The target was a nuclease-like protein from Helicobacter pullorum, with the sequence: MQRRIAVLHKEAIKRLEISSIIAIFAFIGYFFGDRITFLDKKMTAEVIKVYDGDTMTLQNGEDKLRVRFFGIDAPELKQEYGKESREHLLKMCPLGSKAELSIKETDKYNRLVAIINCNGYNLNKEQVAKGYAWAYTDYSFAYYTNQFNAKMKKLGLWEQDNPIEPKEWRRLQKK

The starting design was a 75-residue minibinder: QLLTPEEIIEEILAQMKPTTKKEKDAFDFLEPMLRFLRIRKARANGEETEADEDMKLDAEMEEEEDNENGGGRRR

This is the structural model for those sequences.
């Protein structure tokens, strides 16, 4: 009796372990798969303006491209750390730099929502990893672990006790 | 019937009673994931969310700064 119960219990534990492994891979793919860029449309363009820590204007020939950084939310330019966030981008990717865009979508405001590589940096990741932007988790978890690490190390904007999330700051500005 | 990722996270959060900093940090890590799943479900159903309203505000602030620069975009 006890030996048969133990064997059945062991088989149940093995099925749970396999199910847990499958659930972990599905979880990782579902939340973090947006980091993968090999299926994205790619293009190269020149940086002509850095608006703030998550928005740029690029130029490809005669076309001016409004680019919003995928999966991150930087402080607005008038918000605390907004100028610092913008300057962090300019250090990595000065005006005139050639950047590679991995385009996730075009939003309804005619901005290319993209991951930007410039001068050996993934700018989206670096902004979050160094504490110059939030992971924009309403849209993507691609950079959520980078934010967690920056918070734990009190990097950049995380040196503040209670930094105001840009989403909340925008809401307060609308009066 | 298999639980969706949303239902699994809901159950985990409902059963957590964070009493230490480590447990509270884990709770705070998972809660945004539930919010994200709910937003994606709503978008799949064609529903407008608070995230869509925020993206509108984000885009409007870019436009306002352009206008405040006195039409510097003219060239």

The site had two parts. Binder helix 2 lay on a largely hydrophobic patch, where its F29, P32, M33, F36 and L37 met target residues including F27, Y30, F31, F141 and Y144. Binder helix 3 ran past target Y139, Y136 and Y109 into a highly charged region, where its D54, D58 and E62 formed salt bridges among target R66, R68, R111 and R170. All structures and binding effects were computed, not measured, and may be mistaken. Each mutant was built on the running best, initially the starting design, and compared with it.

## Mutant 1: M55->L

Binder M55, in helix 3, rested against target Y136 and Y139. Its replacement by leucine was predicted to be neutral, and the swap was not kept. The leucine retained target Y139 but exchanged Y136 for Y109, so one aromatic neighbor may have compensated for another.

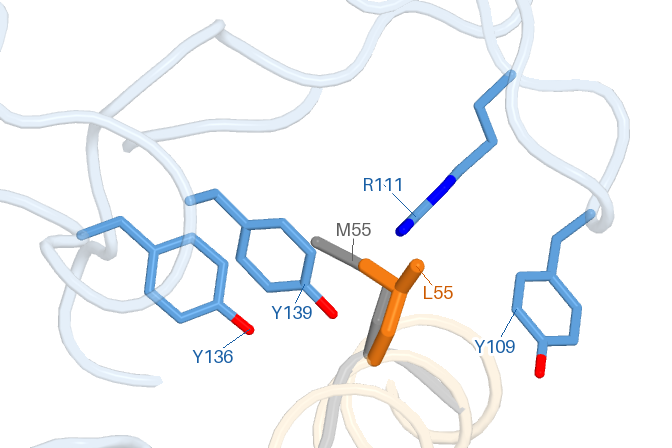
Binder M55->L beside target Y109, Y136 and Y139, with the old side chain gray, the new one orange and target residues blue. Throughout, dashed lines are the polar contacts of just the one model drawn; the text goes by what most predictions agree on, which may be fewer bonds.

## Mutant 2: M55->L + E62->V

The same leucine was paired with a valine at binder E62, which had salt bridges to target R66 and R111, packing against Y51 and T55, and a backbone hydrogen bond to Y51. The pair came out level in the prediction, leaving the starting design in place. Binder L55 again touched target Y109 and Y139, while the valine kept only the packing. A new salt bridge from binder D66 to target R66 may have offset the lost polar contacts.

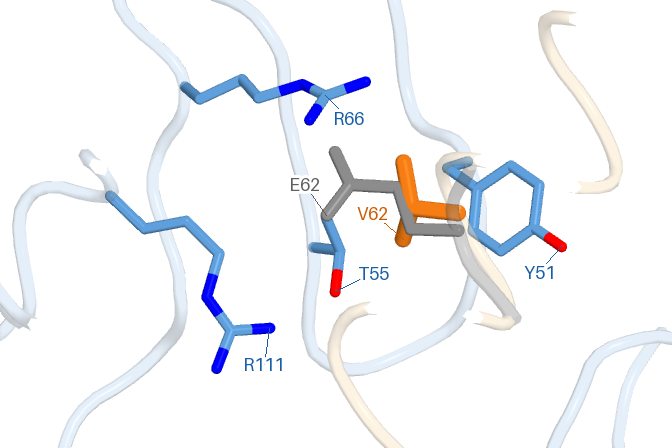
Binder E62->V with target Y51, T55, R66 and R111.

## Mutant 3: P32->A

Alanine replaced binder P32, which lay within helix 2 against target Y144. This swap was predicted to be beneficial, and the mutant became the running best. Binder A32 and F29 both gained contact with target F141, although binder D28 lost its backbone hydrogen bond to target Y144, and binder M33 and F36 left target F31. Proline lacks the amide hydrogen needed for helical hydrogen bonding, so alanine plausibly allowed a more regular helix.

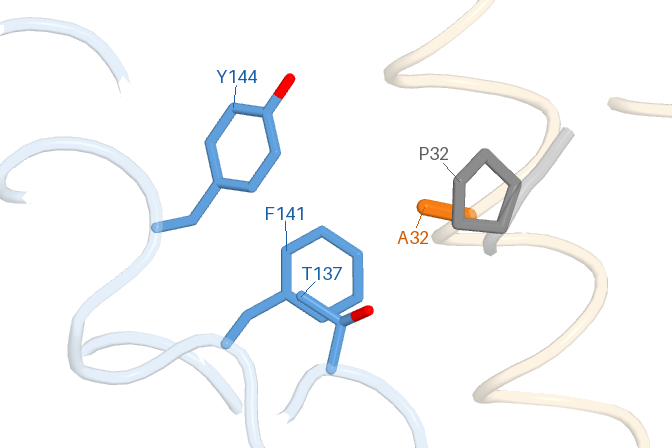
Binder P32->A with target T137, F141 and Y144.

## Mutant 4: E62->V

With A32 carried forward, valine was tried alone at binder E62, which bridged to target R66 and R111 and touched Y51 and T55. The predicted effect was negligible, and the glutamate stayed. Valine preserved the packing without either salt bridge, suggesting that these charge pairs contributed little net energy, as is common when water competes for them.

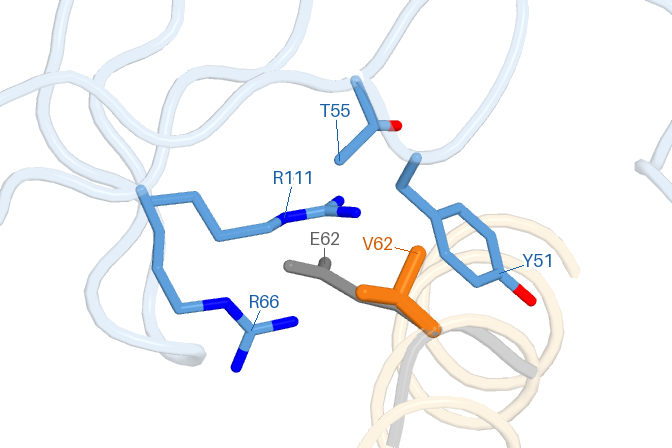
Binder E62->V among target Y51, T55, R66 and R111.

## Mutant 5: K56->Q

Binder K56, which leaned on target Y109 from helix 3, was changed to glutamine. The swap was expected neither to help nor to hurt and was set aside. Glutamine met the same tyrosine, so the contact probably relied on the methylene groups common to both side chains more than on charge.

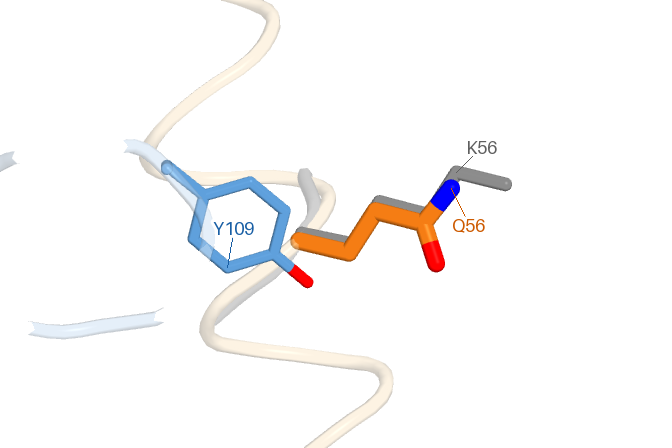
Binder K56->Q next to target Y109.

## Mutant 6: D25->L + A51->D

Two binder positions changed together. D25, in helix 2, touched target F148, while A51, in helix 3, sat against target D138 and Y139 and made a backbone hydrogen bond to the latter. The mutant came out far behind in the prediction and was discarded. The leucine still reached target F148, but the new aspartate lost both interactions with Y139 and remained beside D138. Crowding one carboxylate against another was a likely cause, though neither swap was tested alone.

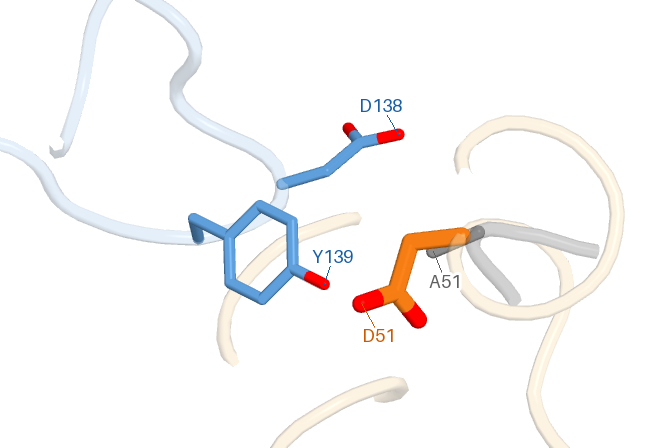
Binder A51->D with target D138 and Y139.

## Mutant 7: M55->L

Leucine was tried again at binder M55, which still touched target Y136 and Y139 in the A32 background. The prediction showed no clear change, and methionine was retained. This time leucine contacted only target Y109, implying that the choice of tyrosine partner mattered little here.

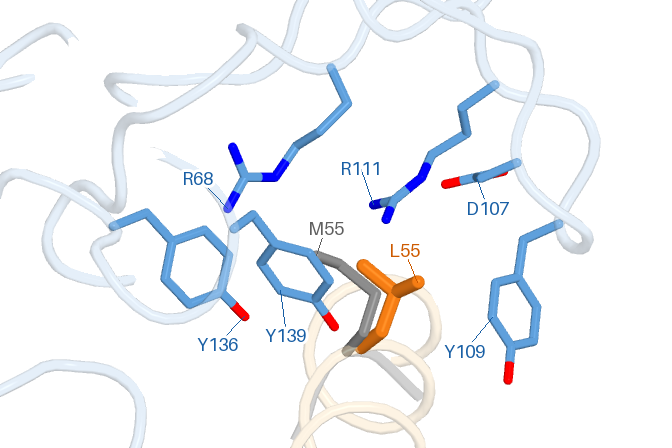
Binder M55->L among target Y109, Y136 and Y139.

## Mutant 8: L3->A + D58->E

Binder L3, in the N-terminal loop, touched target L16. Binder D58, in helix 3, bridged to target R68, R111 and R170, close to the target's acidic D54, D73 and E76. Shortening the first and lengthening the second was predicted to be neutral, and neither swap was adopted. Alanine had no steady contact, whereas glutamate kept all three bridges and added packing on target R68. Binder M61 and E62 lost target E76 and T55, respectively. The arginine cluster appeared to accommodate either acid.

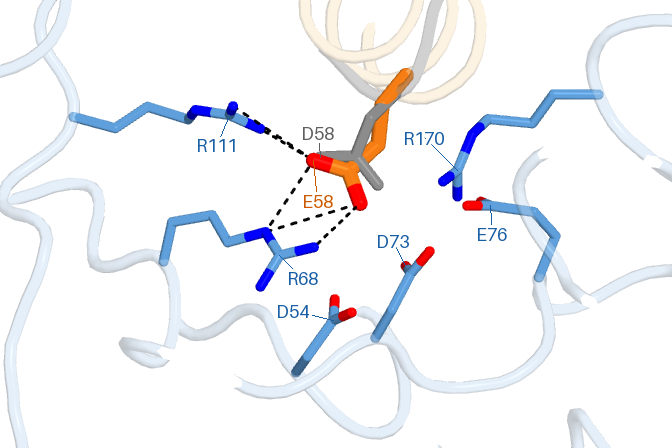
Binder D58->E with target R68, R111, R170, D54, D73 and E76.

## Mutant 9: M33->W + R35->W

Tryptophans replaced two residues of binder helix 2: M33, which contacted target F27 and F141, and R35, which formed a salt bridge with target D138 near K167. The predicted effect was strongly negative, so the running best stood. Binder W33 reached target A26, F27, Y30 and F141, while binder W35 offered target D138 only a hydrogen bond. The lost charge pair, the bulk of the rings or both may have outweighed the wider packing.

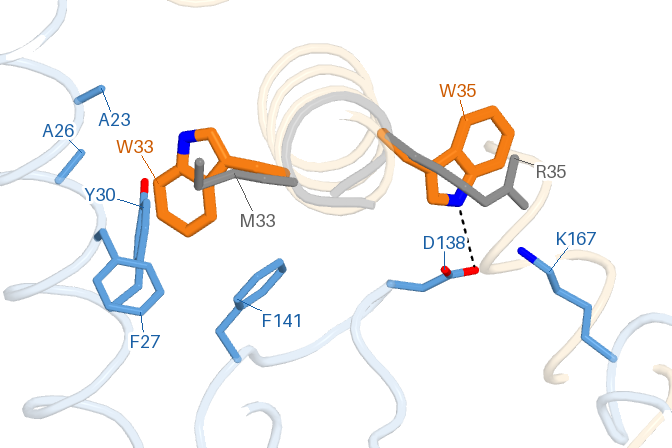
Binder M33->W + R35->W with target A26, F27, Y30, D138 and F141.

## Mutant 10: A26->E + F29->V

Both swaps fell in binder helix 2, where A26 had no steady partner and F29 lay against target F27, F141 and Y144. The mutant came out ahead in the prediction and became the running best, adding E26 and V29 to A32.

The binder shifted on the target. Its E26 lay against target I18 and I22, and its V29 against target I22 and Y144. Binder I12 and M16 also gained target I18, and binder M33 gained target I22. The smaller valine may have let the binder settle onto these isoleucines, with the glutamate's methylene groups extending the packing, but the two contributions were not separated.

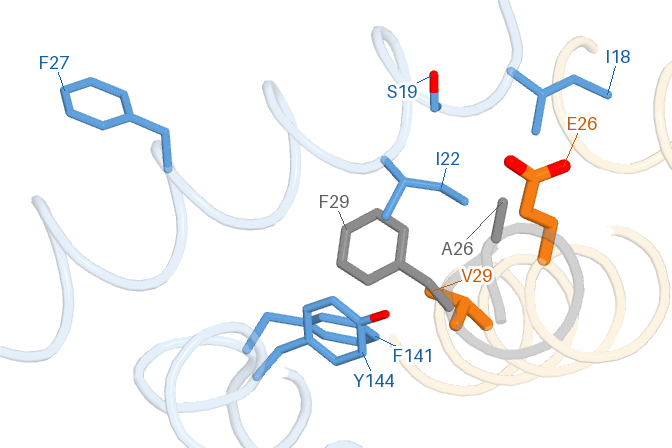
Binder A26->E + F29->V with target I18, I22, F27, F141 and Y144.

## Mutant 11: L3->H + M33->E

In the new pose, binder L3 had no lasting contact, whereas binder M33 sat among target I22, F25 and F141. Replacing them with histidine and glutamate was predicted to be strongly deleterious, and the mutant was dropped. Histidine found no partner. The glutamate lost target I22, while binder E26 lost target I18 and binder F36 lost target F25 and S140. A charge in this hydrophobic cluster was the likelier cause, although the pairing left that unproven.

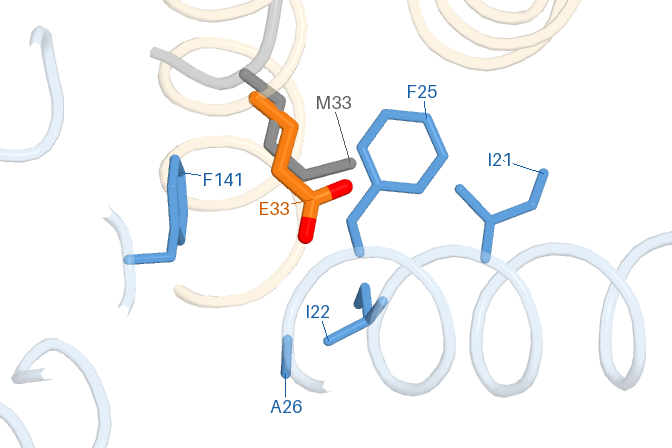
Binder M33->E with target I22, F25 and F141.

## Mutant 12: A32->P

Proline was restored at binder A32, which now only grazed target T137 and F141. The reversion was expected to hurt, so alanine stayed. Proline grazed the same residues, and only the contact between binder R43 and target Y139 disappeared. Local contacts thus explained little, but the preference for alanine in both backgrounds fitted an effect on helix geometry.

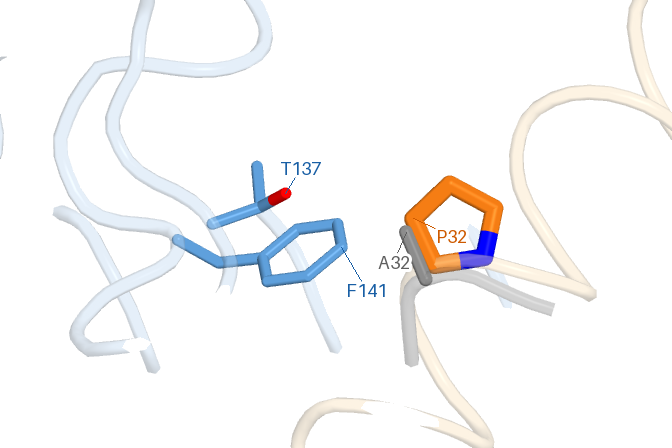
Binder A32->P near target T137 and F141.

## Mutant 13: E11->W + L37->F

Aromatic residues replaced binder E11, in helix 1 and without a steady partner, and binder L37, in helix 2 against target F25. This mutant fell behind in the prediction and was not kept. Tryptophan reached target K10 and phenylalanine retained F25. Binder I9 and I12 gained target F25 and I21, respectively, but binder F36 and R43 lost target F25 and Y139. The added bulk may have disturbed helix 2 packing, though either swap could have been responsible.

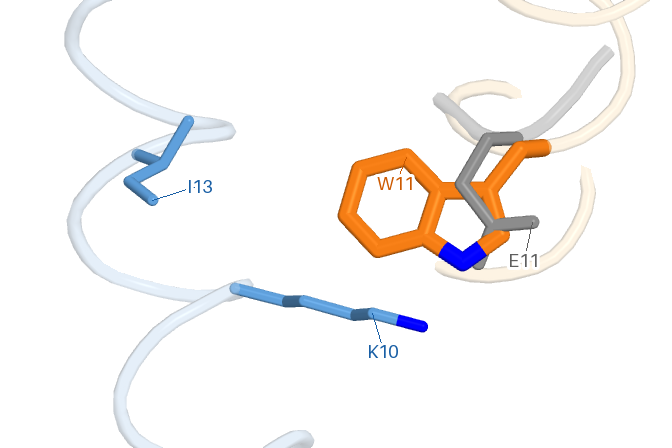
Binder E11->W with target K10 and I13.

## Mutant 14: L30->K

Binder L30, in helix 2, rested on target I22 and was changed to lysine. A large negative effect was predicted, and leucine was retained. Lysine made no stable contact, and the pose moved: binder I12, M16 and E26 all left target I18, while binder M33 met target F27 and F31, and binder F36 met target Y30. The cost of burying a charge against isoleucine probably displaced the binder.

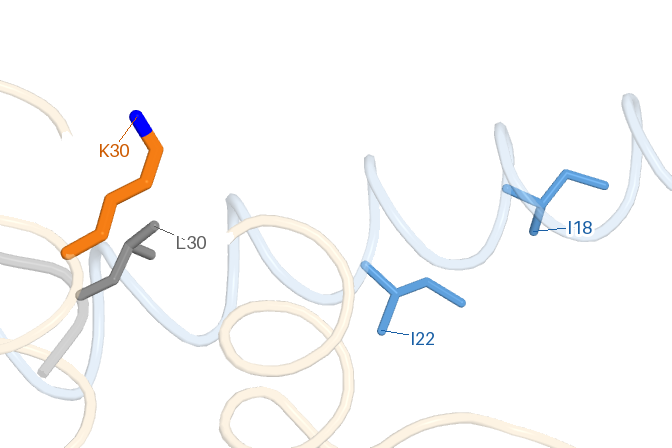
Binder L30->K with target I18 and I22.

## Mutant 15: L3->M

Methionine replaced binder L3, a loop residue with no persistent target contact. The swap was predicted to be neutral and was not carried forward. Methionine likewise found no partner, consistent with a position outside the interface in this pose.

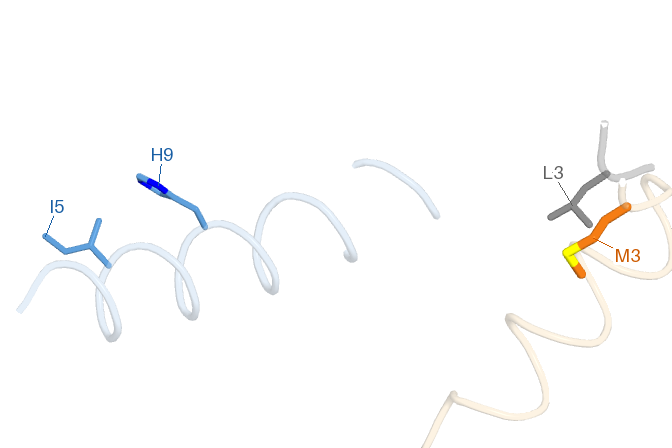
Binder L3->M with target I5 and H9.

## Mutant 16: E26->L

Binder E26, lying against target I18 and I22, was exchanged for leucine. The swap was predicted to be deleterious, so glutamate remained. Despite being hydrophobic, leucine held neither isoleucine. Binder I12 and M16 lost target I18 and binder V29 lost target I22, while binder M33 and F36 picked up contacts among target F27, Y30 and F31. Glutamate may have suited the edge of the patch by packing its stem while leaving its charge in water.

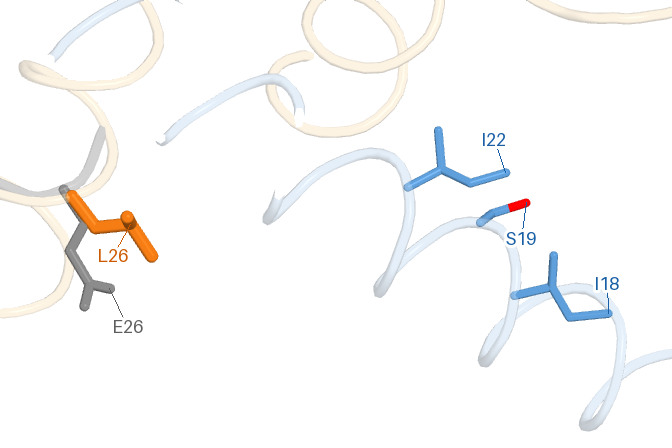
Binder E26->L with target I18, S19 and I22.

## The resulting design

The best design overall carried P32->A + A26->E + F29->V: QLLTPEEIIEEILAQMKPTTKKEKDEFDVLEAMLRFLRIRKARANGEETEADEDMKLDAEMEEEEDNENGGGRRR

It came out far ahead of the starting design in the prediction, and its interface was modelled with confidence.

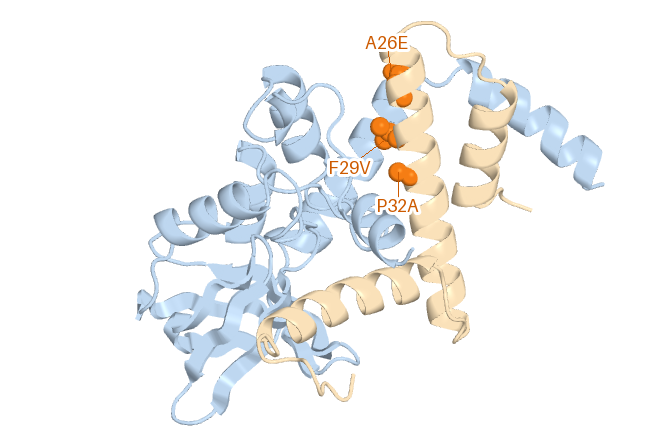
The final complex, with the target pale blue, the binder pale orange and the side chains of binder E26, V29 and A32 as orange spheres.

The predictions favored a binder whose helix 2 presented a hydrophobic face to target I18, I22, F25 and F141. On the binder, this meant leucine at 30 and methionine at 33, supported by I12, M16, F36 and L37, with glutamate at 26 paired with a compact valine at 29, and alanine at 32. Beside target D138 and Y139, the favored designs kept binder R35 for its salt bridge and a small residue at 51, although both were varied only in double mutants.

Binder helix 3 supplied acids at 54 and 58 to the target's arginines and packed through M55, L57 and M61, though 54, 57 and 61 were never varied. The predictions tolerated leucine at binder position 55, glutamine at 56, glutamate at 58 and valine at 62. They disfavored lysine at 30, proline at 32 and leucine at 26 and, on the less direct evidence of paired swaps, an acid at 33 or 51 and added aromatic bulk at 11, 33, 35 or 37.